Researcher: An arginine in a loop of the target, a DUF1488 domain-containing protein from Rhodopseudomonas, marks this site by forming a salt bridge with the framework of the starting nanobody.

The target sequence is: MAFTSGSFQGYDEDRSVVLFSMINGDSEVPCAISADAMDFIDGAKRTAPAQREQQFMRLRASIESRAERKFARAELEGRPAGIILRSIDFR

The starting nanobody is: EVQLVESGGGTVQPGGSLRLSCEVSGTKIDKTINGWDRQAPGKQRELVATIFKGGLPVYADSVKGRFAISRDKDKNTVYLEMNNLKPEDTAVYYCDVHKNLVLFGDGSISWGQGTQVTVSS

Here is the predicted structure of the unmutated complex.
């Protein structure tokens, strides 16, 4: 099952998540990753909101690899249903 | 703006089948993520099935192999076919439609009034 890059959809400062999508065939699957998870991967502290897009793009391969694994296990949550990545998903 | 009309619930014996329908107006379902949730008495609402934009279906483990979500773009209708029903499937079933394809989006989450499914021994 090919799970490929979709789009960067923005940083939601109120929820402290980056929103993005992944593509599976013709389907677009909504995803999110917490700011804390990105800082954990990156070894960073206090990344500014304005830097979150660049941070995501730098980490994109790692983020998407983990999203693919959660999708393969049908670990969906949120509304609409999608993939949410948190620090624990990268430990 | 988005409106849902649910139908197809009822009472069946264990092992029986039902097909739920959700007619959607106000948006095109091929541009949305669609789903079915259920809520049994005394329990929290749970996800049963989702069909993503583009048609990929995903199911809760408890219904895999027994339930099938589908849609008919010409009728703008989402279906849930339920086979080999068990007493634990007894619940009110809700259809939902999300116009915004972003997690936590401000999209129009729309639920109908629900349709009761009762599986009695």

Modeller: That is target R79, paired with binder D37, numbering sequentially along each chain rather than by an antibody scheme. Every structure and change in binding here is computed, not measured.

Researcher: Binder I33, in CDR1, rests against target P30 and P80. Is I to V at position 33 likely to gain or lose affinity?

Modeller: It is predicted to lose affinity, so I33 stays. Valine, one carbon smaller, loses P30 and only grazes P80, suggesting it is too short to span both prolines.

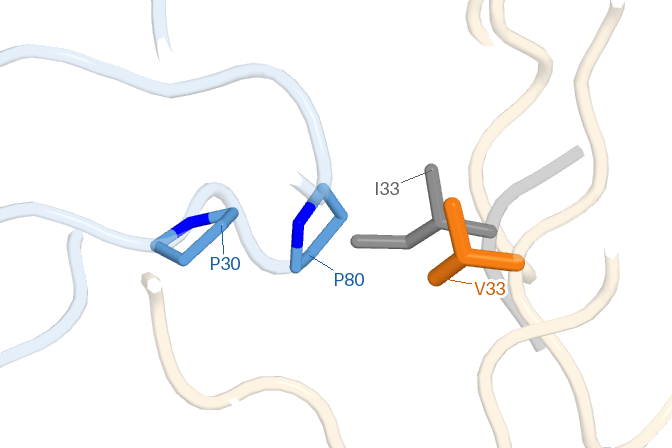
I to V at position 33 beside target P30 and P80, with the old side chain gray, the new one orange and target residues blue. These views use one predicted model apiece and draw its polar contacts as dashes; the text follows the consensus of the predictions, so the two can differ.

Researcher: Binder H98, in CDR3, contacts target R79 and P80. Does H to S at position 98 make the association less stable?

Modeller: No, the modelled association becomes more stable, making this variant the running best. Serine keeps only P80, while binder L47 gains target L76. A smaller side chain may relieve crowding beside the arginine.

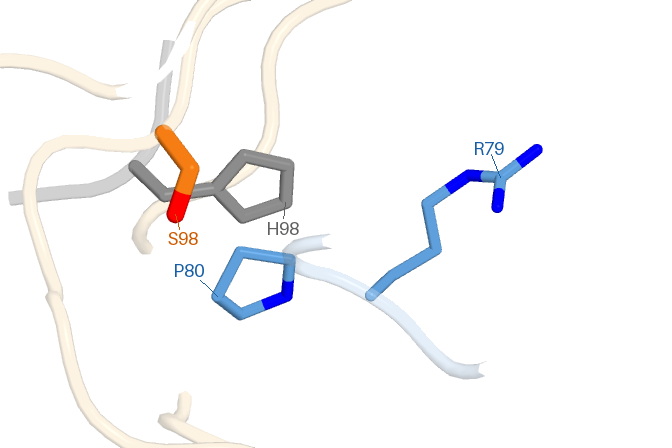
H to S at position 98, with target R79 and P80.

Researcher: Binder F52, in CDR2, sits among target V29, P30, F71 and L76. Does F to I at position 52 bring stronger binding than the running best?

Modeller: No, predicted binding weakens sharply, and no reliable pose emerges. A branched side chain probably cannot fill this hydrophobic patch as a flat ring does.

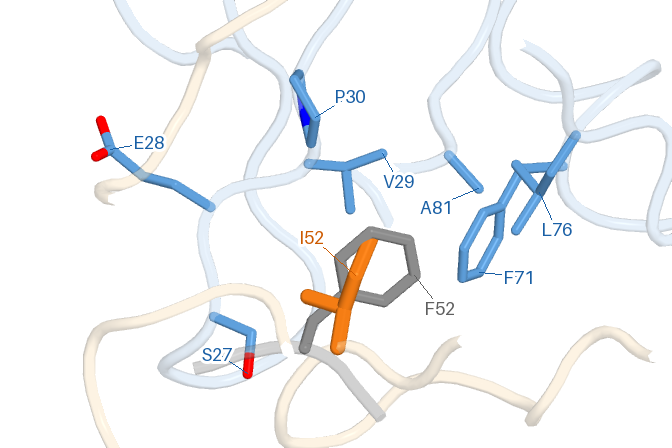
F to I at position 52, with target V29, P30, F71 and L76.

Researcher: Suppose we combine F to Y at position 52, G to Q at position 55 and L to E at position 56. Beyond F52's patch, binder G55 and L56 make backbone hydrogen bonds to target S27, and L56 also touches target N24 and F71. What happens to binding?

Modeller: Predicted binding decreases greatly, with no dependable placement. Putting a charge against F71 or losing glycine's flexibility could be costly, but the effects cannot be separated.

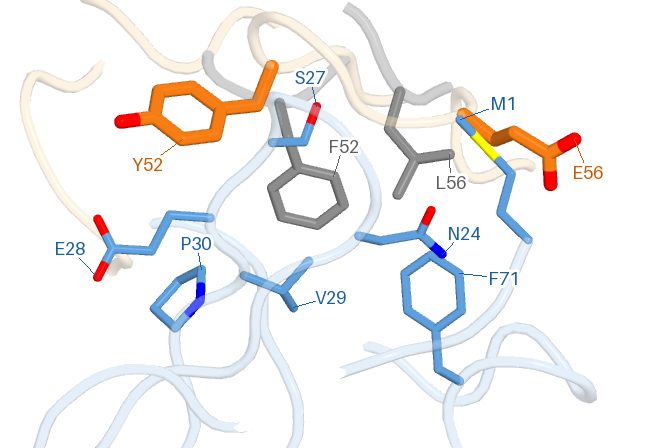
F to Y at position 52 and L to E at position 56, laid onto the earlier pose near target N24, S27, P30 and F71.

Researcher: Binder G54 makes a backbone hydrogen bond to target S27, and I33 spans the two prolines. What is the effect of I to V at position 33 with G to L at position 54?

Modeller: Negative, and strongly so in the prediction. The pose is unresolved. The valine alone costs less on the starting design, so the leucine probably adds to the damage.

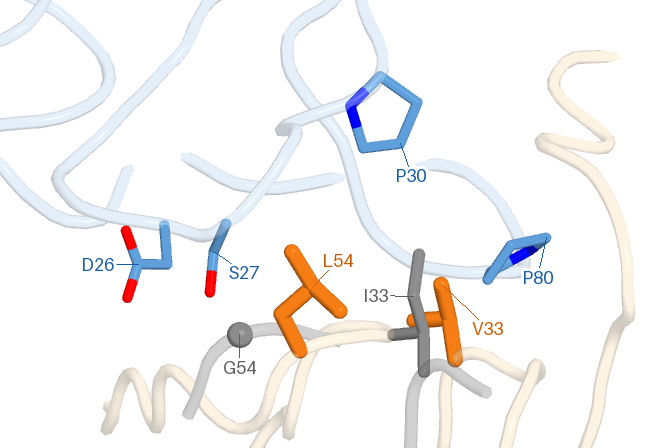
G to L at position 54 and I to V at position 33, with target D26, S27, P30 and P80.

Researcher: Binder F104, in CDR3, lies against target R15, L19 and I84. Which way does affinity move with F to L at position 104?

Modeller: Predicted affinity moves downward, so F104 stays. Leucine touches target R15 and V17 and makes a backbone hydrogen bond to R15, but leaves L19 and I84. The ring seems to cover that nonpolar surface better.

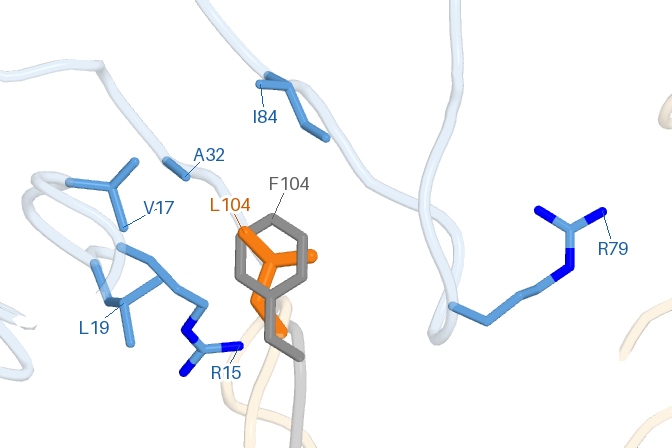
F to L at position 104, with target R15, V17, L19 and I84.

Researcher: Assess G to Q at position 54, G to R at position 55 and Y to L at position 59. Both glycines hydrogen-bond to target S27, while the tyrosine brushes target A74.

Modeller: This variant is expected to lose much affinity, and it has no trustworthy pose. The CDR2 turn may need backbone angles that favor glycine, though no single replacement can be blamed.

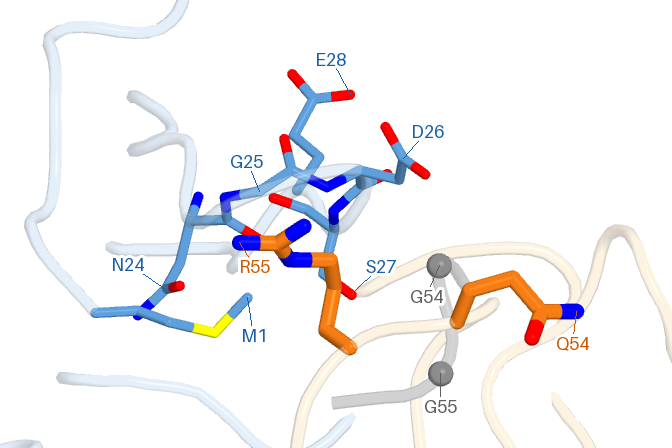
G to R at position 55 and G to Q at position 54, laid onto the earlier pose near target D26, S27 and E28.

Researcher: In CDR3, binder V102 touches target Q9 and L19, while D106 has no lasting contact. Do V to R at position 102 and D to G at position 106 destabilize the association?

Modeller: No, the computed association is more stable, and both enter the running best. Arginine gives up L19 but lies along Q9 and hydrogen-bonds to its backbone. That bond may help, as may the altered loop charge or flexibility.

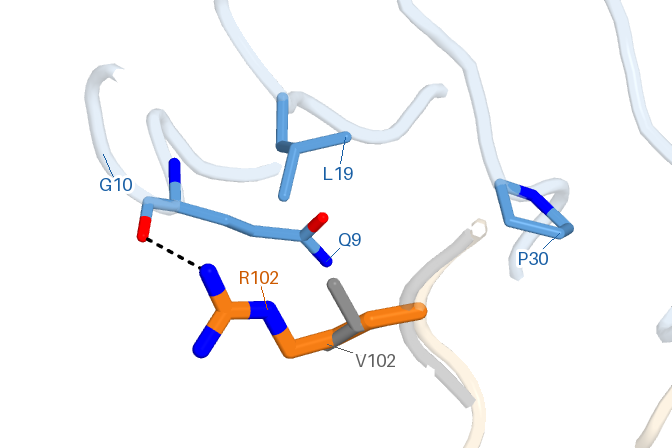
V to R at position 102, with target Q9, G10 and L19.

Researcher: Take P to T at position 57, V to A at position 58 and I to T at position 109. The proline has no steady partner, the valine meets target F71, A74 and L76, and the isoleucine meets target R79. Is binding stronger?

Modeller: Yes, stronger binding is predicted, and all three carry forward. Binder T57 grazes F71, A58 keeps only F71, and T109 retains R79. Binder L56 gains target F3, and binder D96 forms a salt bridge with R79. Together the replacements may let the nanobody settle more favorably around that arginine.

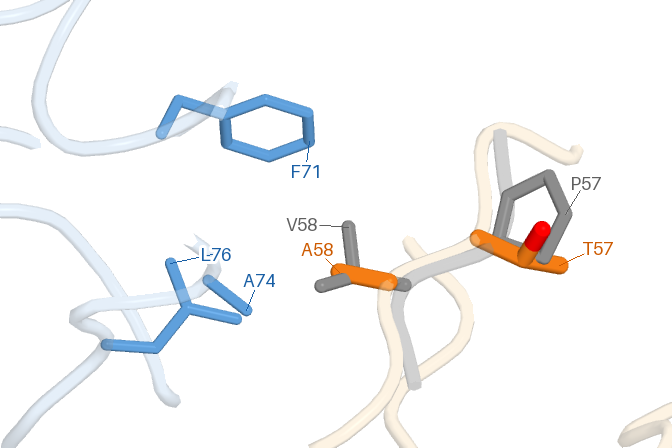
V to A at position 58 and P to T at position 57, with target F71, A74 and L76.

Researcher: What happens with F to Y at position 52, F to L at position 104 and G to N at position 105? Both rings occupy their hydrophobic patches, and the glycine skims target R79 and P80.

Modeller: Predicted binding stays about level, and the running best stands. Tyrosine keeps target V29, P30 and F71, loses L76 and hydrogen-bonds to the backbone of A81. Leucine holds only target R15, and asparagine grazes R79. Tyrosine thus appears tolerable, and its new bond might offset the leucine's cost.

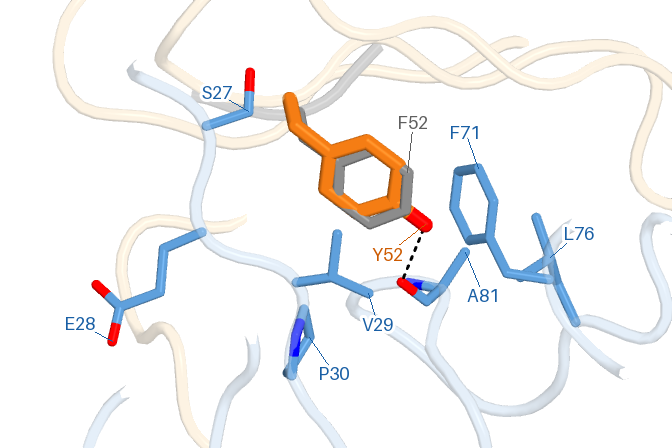
F to Y at position 52, with target V29, P30, F71 and A81.

Researcher: Binder L103 nestles against target P30, C31, A32 and G82, beside F104's patch. What is the effect of L to S at position 103 with F to L at position 104?

Modeller: Negative, by a large predicted margin. Serine makes only glancing contacts, binder L104 shifts into much of the vacated site, and binder D96 loses its salt bridge. One leucine apparently cannot do the work of two hydrophobic anchors.

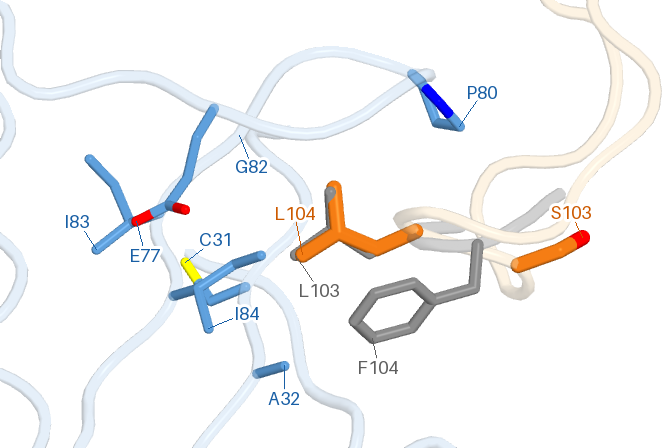
F to L at position 104 and L to S at position 103, with target C31, A32, G82 and I84.

Researcher: Which way does affinity move with G to N at position 54 and G to D at position 105? The first glycine bonds to target S27, and the second lightly touches target R79 and P80.

Modeller: Steeply downward, by prediction. Asparagine keeps the S27 bond and touches target D26, while aspartate still only skims R79 and P80. Binder L101 and R102 gain contacts, but binder I33, G55 and L56 lose target P80, S27 and F3, respectively. Either replacement might be shifting the loops.

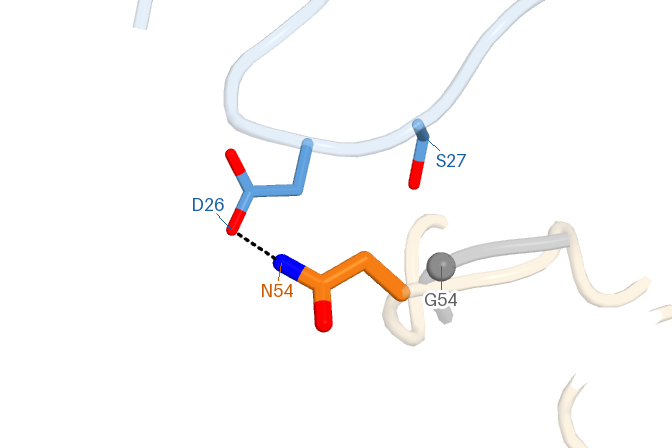
G to N at position 54, with target D26 and S27.

Researcher: Binder K53 makes a backbone hydrogen bond to target S27. Is K to R at position 53 likely to gain or lose affinity?

Modeller: Likely neither; predicted affinity holds, and K53 stays. Arginine makes no persistent contact, suggesting that this position contributes little.

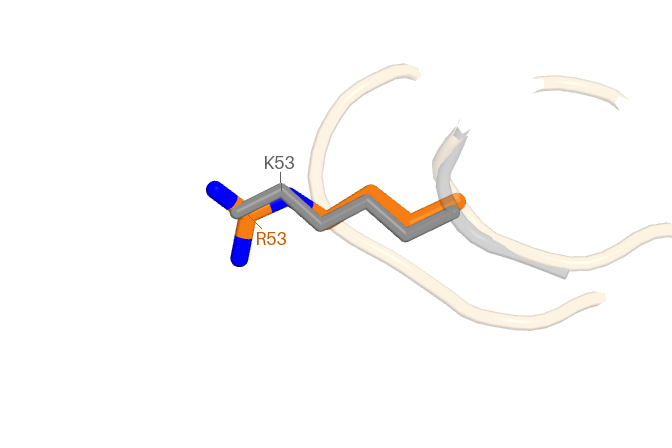
K to R at position 53, with no target residue close enough to be drawn.

Researcher: Do G to I at position 54 and F to S at position 104 make the association less stable? The glycine bonds to target S27, and the ring covers target R15, L19 and I84.

Modeller: Yes, the modelled association is far less stable, with no convincing pose. A strained turn and a lost hydrophobic anchor could both contribute.

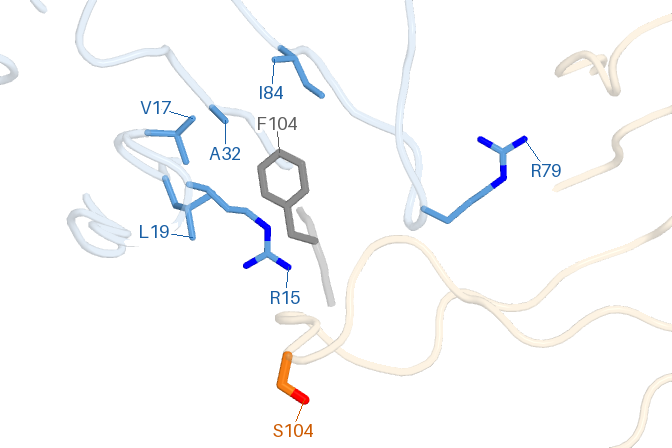
F to S at position 104, laid onto the earlier pose near target R15, L19 and I84.

Researcher: Binder R102 touches target Q9 and bonds to its backbone. Does R to K at position 102 strengthen binding?

Modeller: No, predicted binding roughly matches the running best, which keeps arginine. Lysine touches Q9 without the hydrogen bond, so that bond seems dispensable.

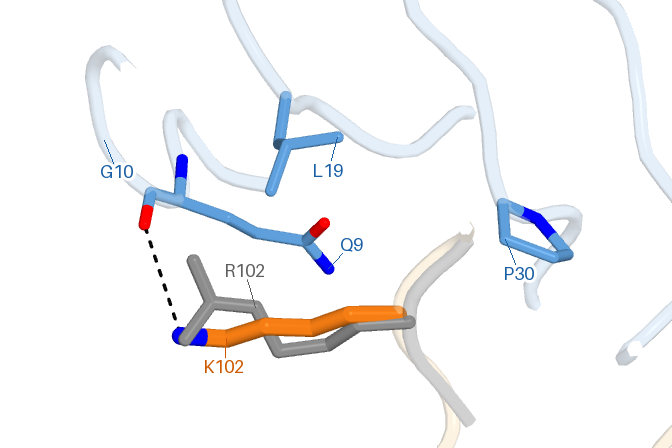
R to K at position 102, with target Q9, G10 and L19.

Researcher: What happens with F to E at position 52 and F to I at position 104? The first ring contacts target V29, P30, F71 and L76, and the second target R15, L19 and I84.

Modeller: Predicted binding decreases greatly, and the binder cannot be placed reliably. Burying a carboxylate among nonpolar residues is probably expensive, and losing the other ring may compound it.

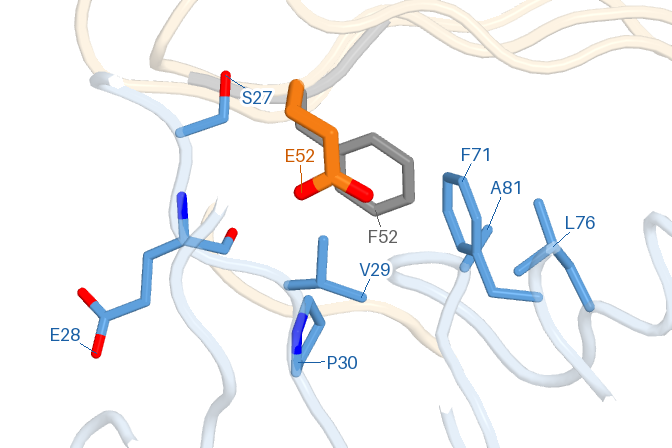
F to E at position 52, laid onto the earlier pose near target V29, P30, F71 and L76.

Researcher: Which design is best overall?

Modeller: The one carrying T57, A58, S98, R102, G106 and T109. It is predicted to bind far better than the start, with moderate confidence in its interface.

Its sequence is: EVQLVESGGGTVQPGGSLRLSCEVSGTKIDKTINGWDRQAPGKQRELVATIFKGGLTAYADSVKGRFAISRDKDKNTVYLEMNNLKPEDTAVYYCDVSKNLRLFGGGSTSWGQGTQVTVSS

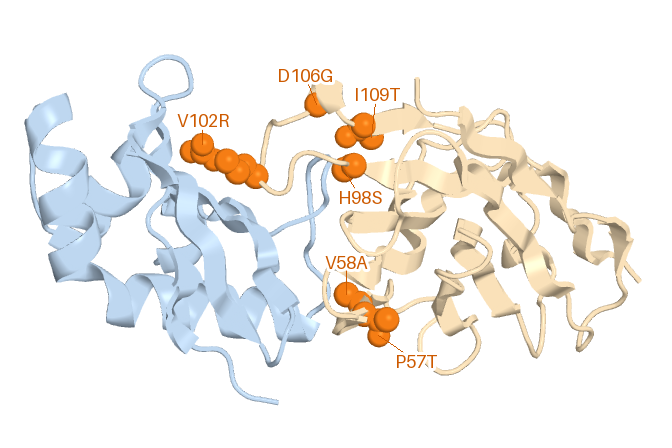
The whole final complex, with the target pale blue, the binder pale orange and side chains that differ from the start as orange spheres.

Researcher: What does this target want from a binder?

Modeller: The predictions favor an aromatic ring at binder position 52 against target V29, P30 and F71, leucine at 103 against target P30 through A32, and phenylalanine at 104 over target R15, L19 and I84. Isoleucine at 33 spans the two prolines, while glycines at 54 and 55 and leucine at 56 hold CDR2 against target S27.

Around target R79, they favor binder D37 and D96 as acidic partners, with a small serine at 98. Arginine and lysine serve about equally at 53 and 102. They argue against shortening 33, removing the ring at 52 or 104, and combinations that replace the CDR2 glycines or put serine or glutamate in place of hydrophobic anchors.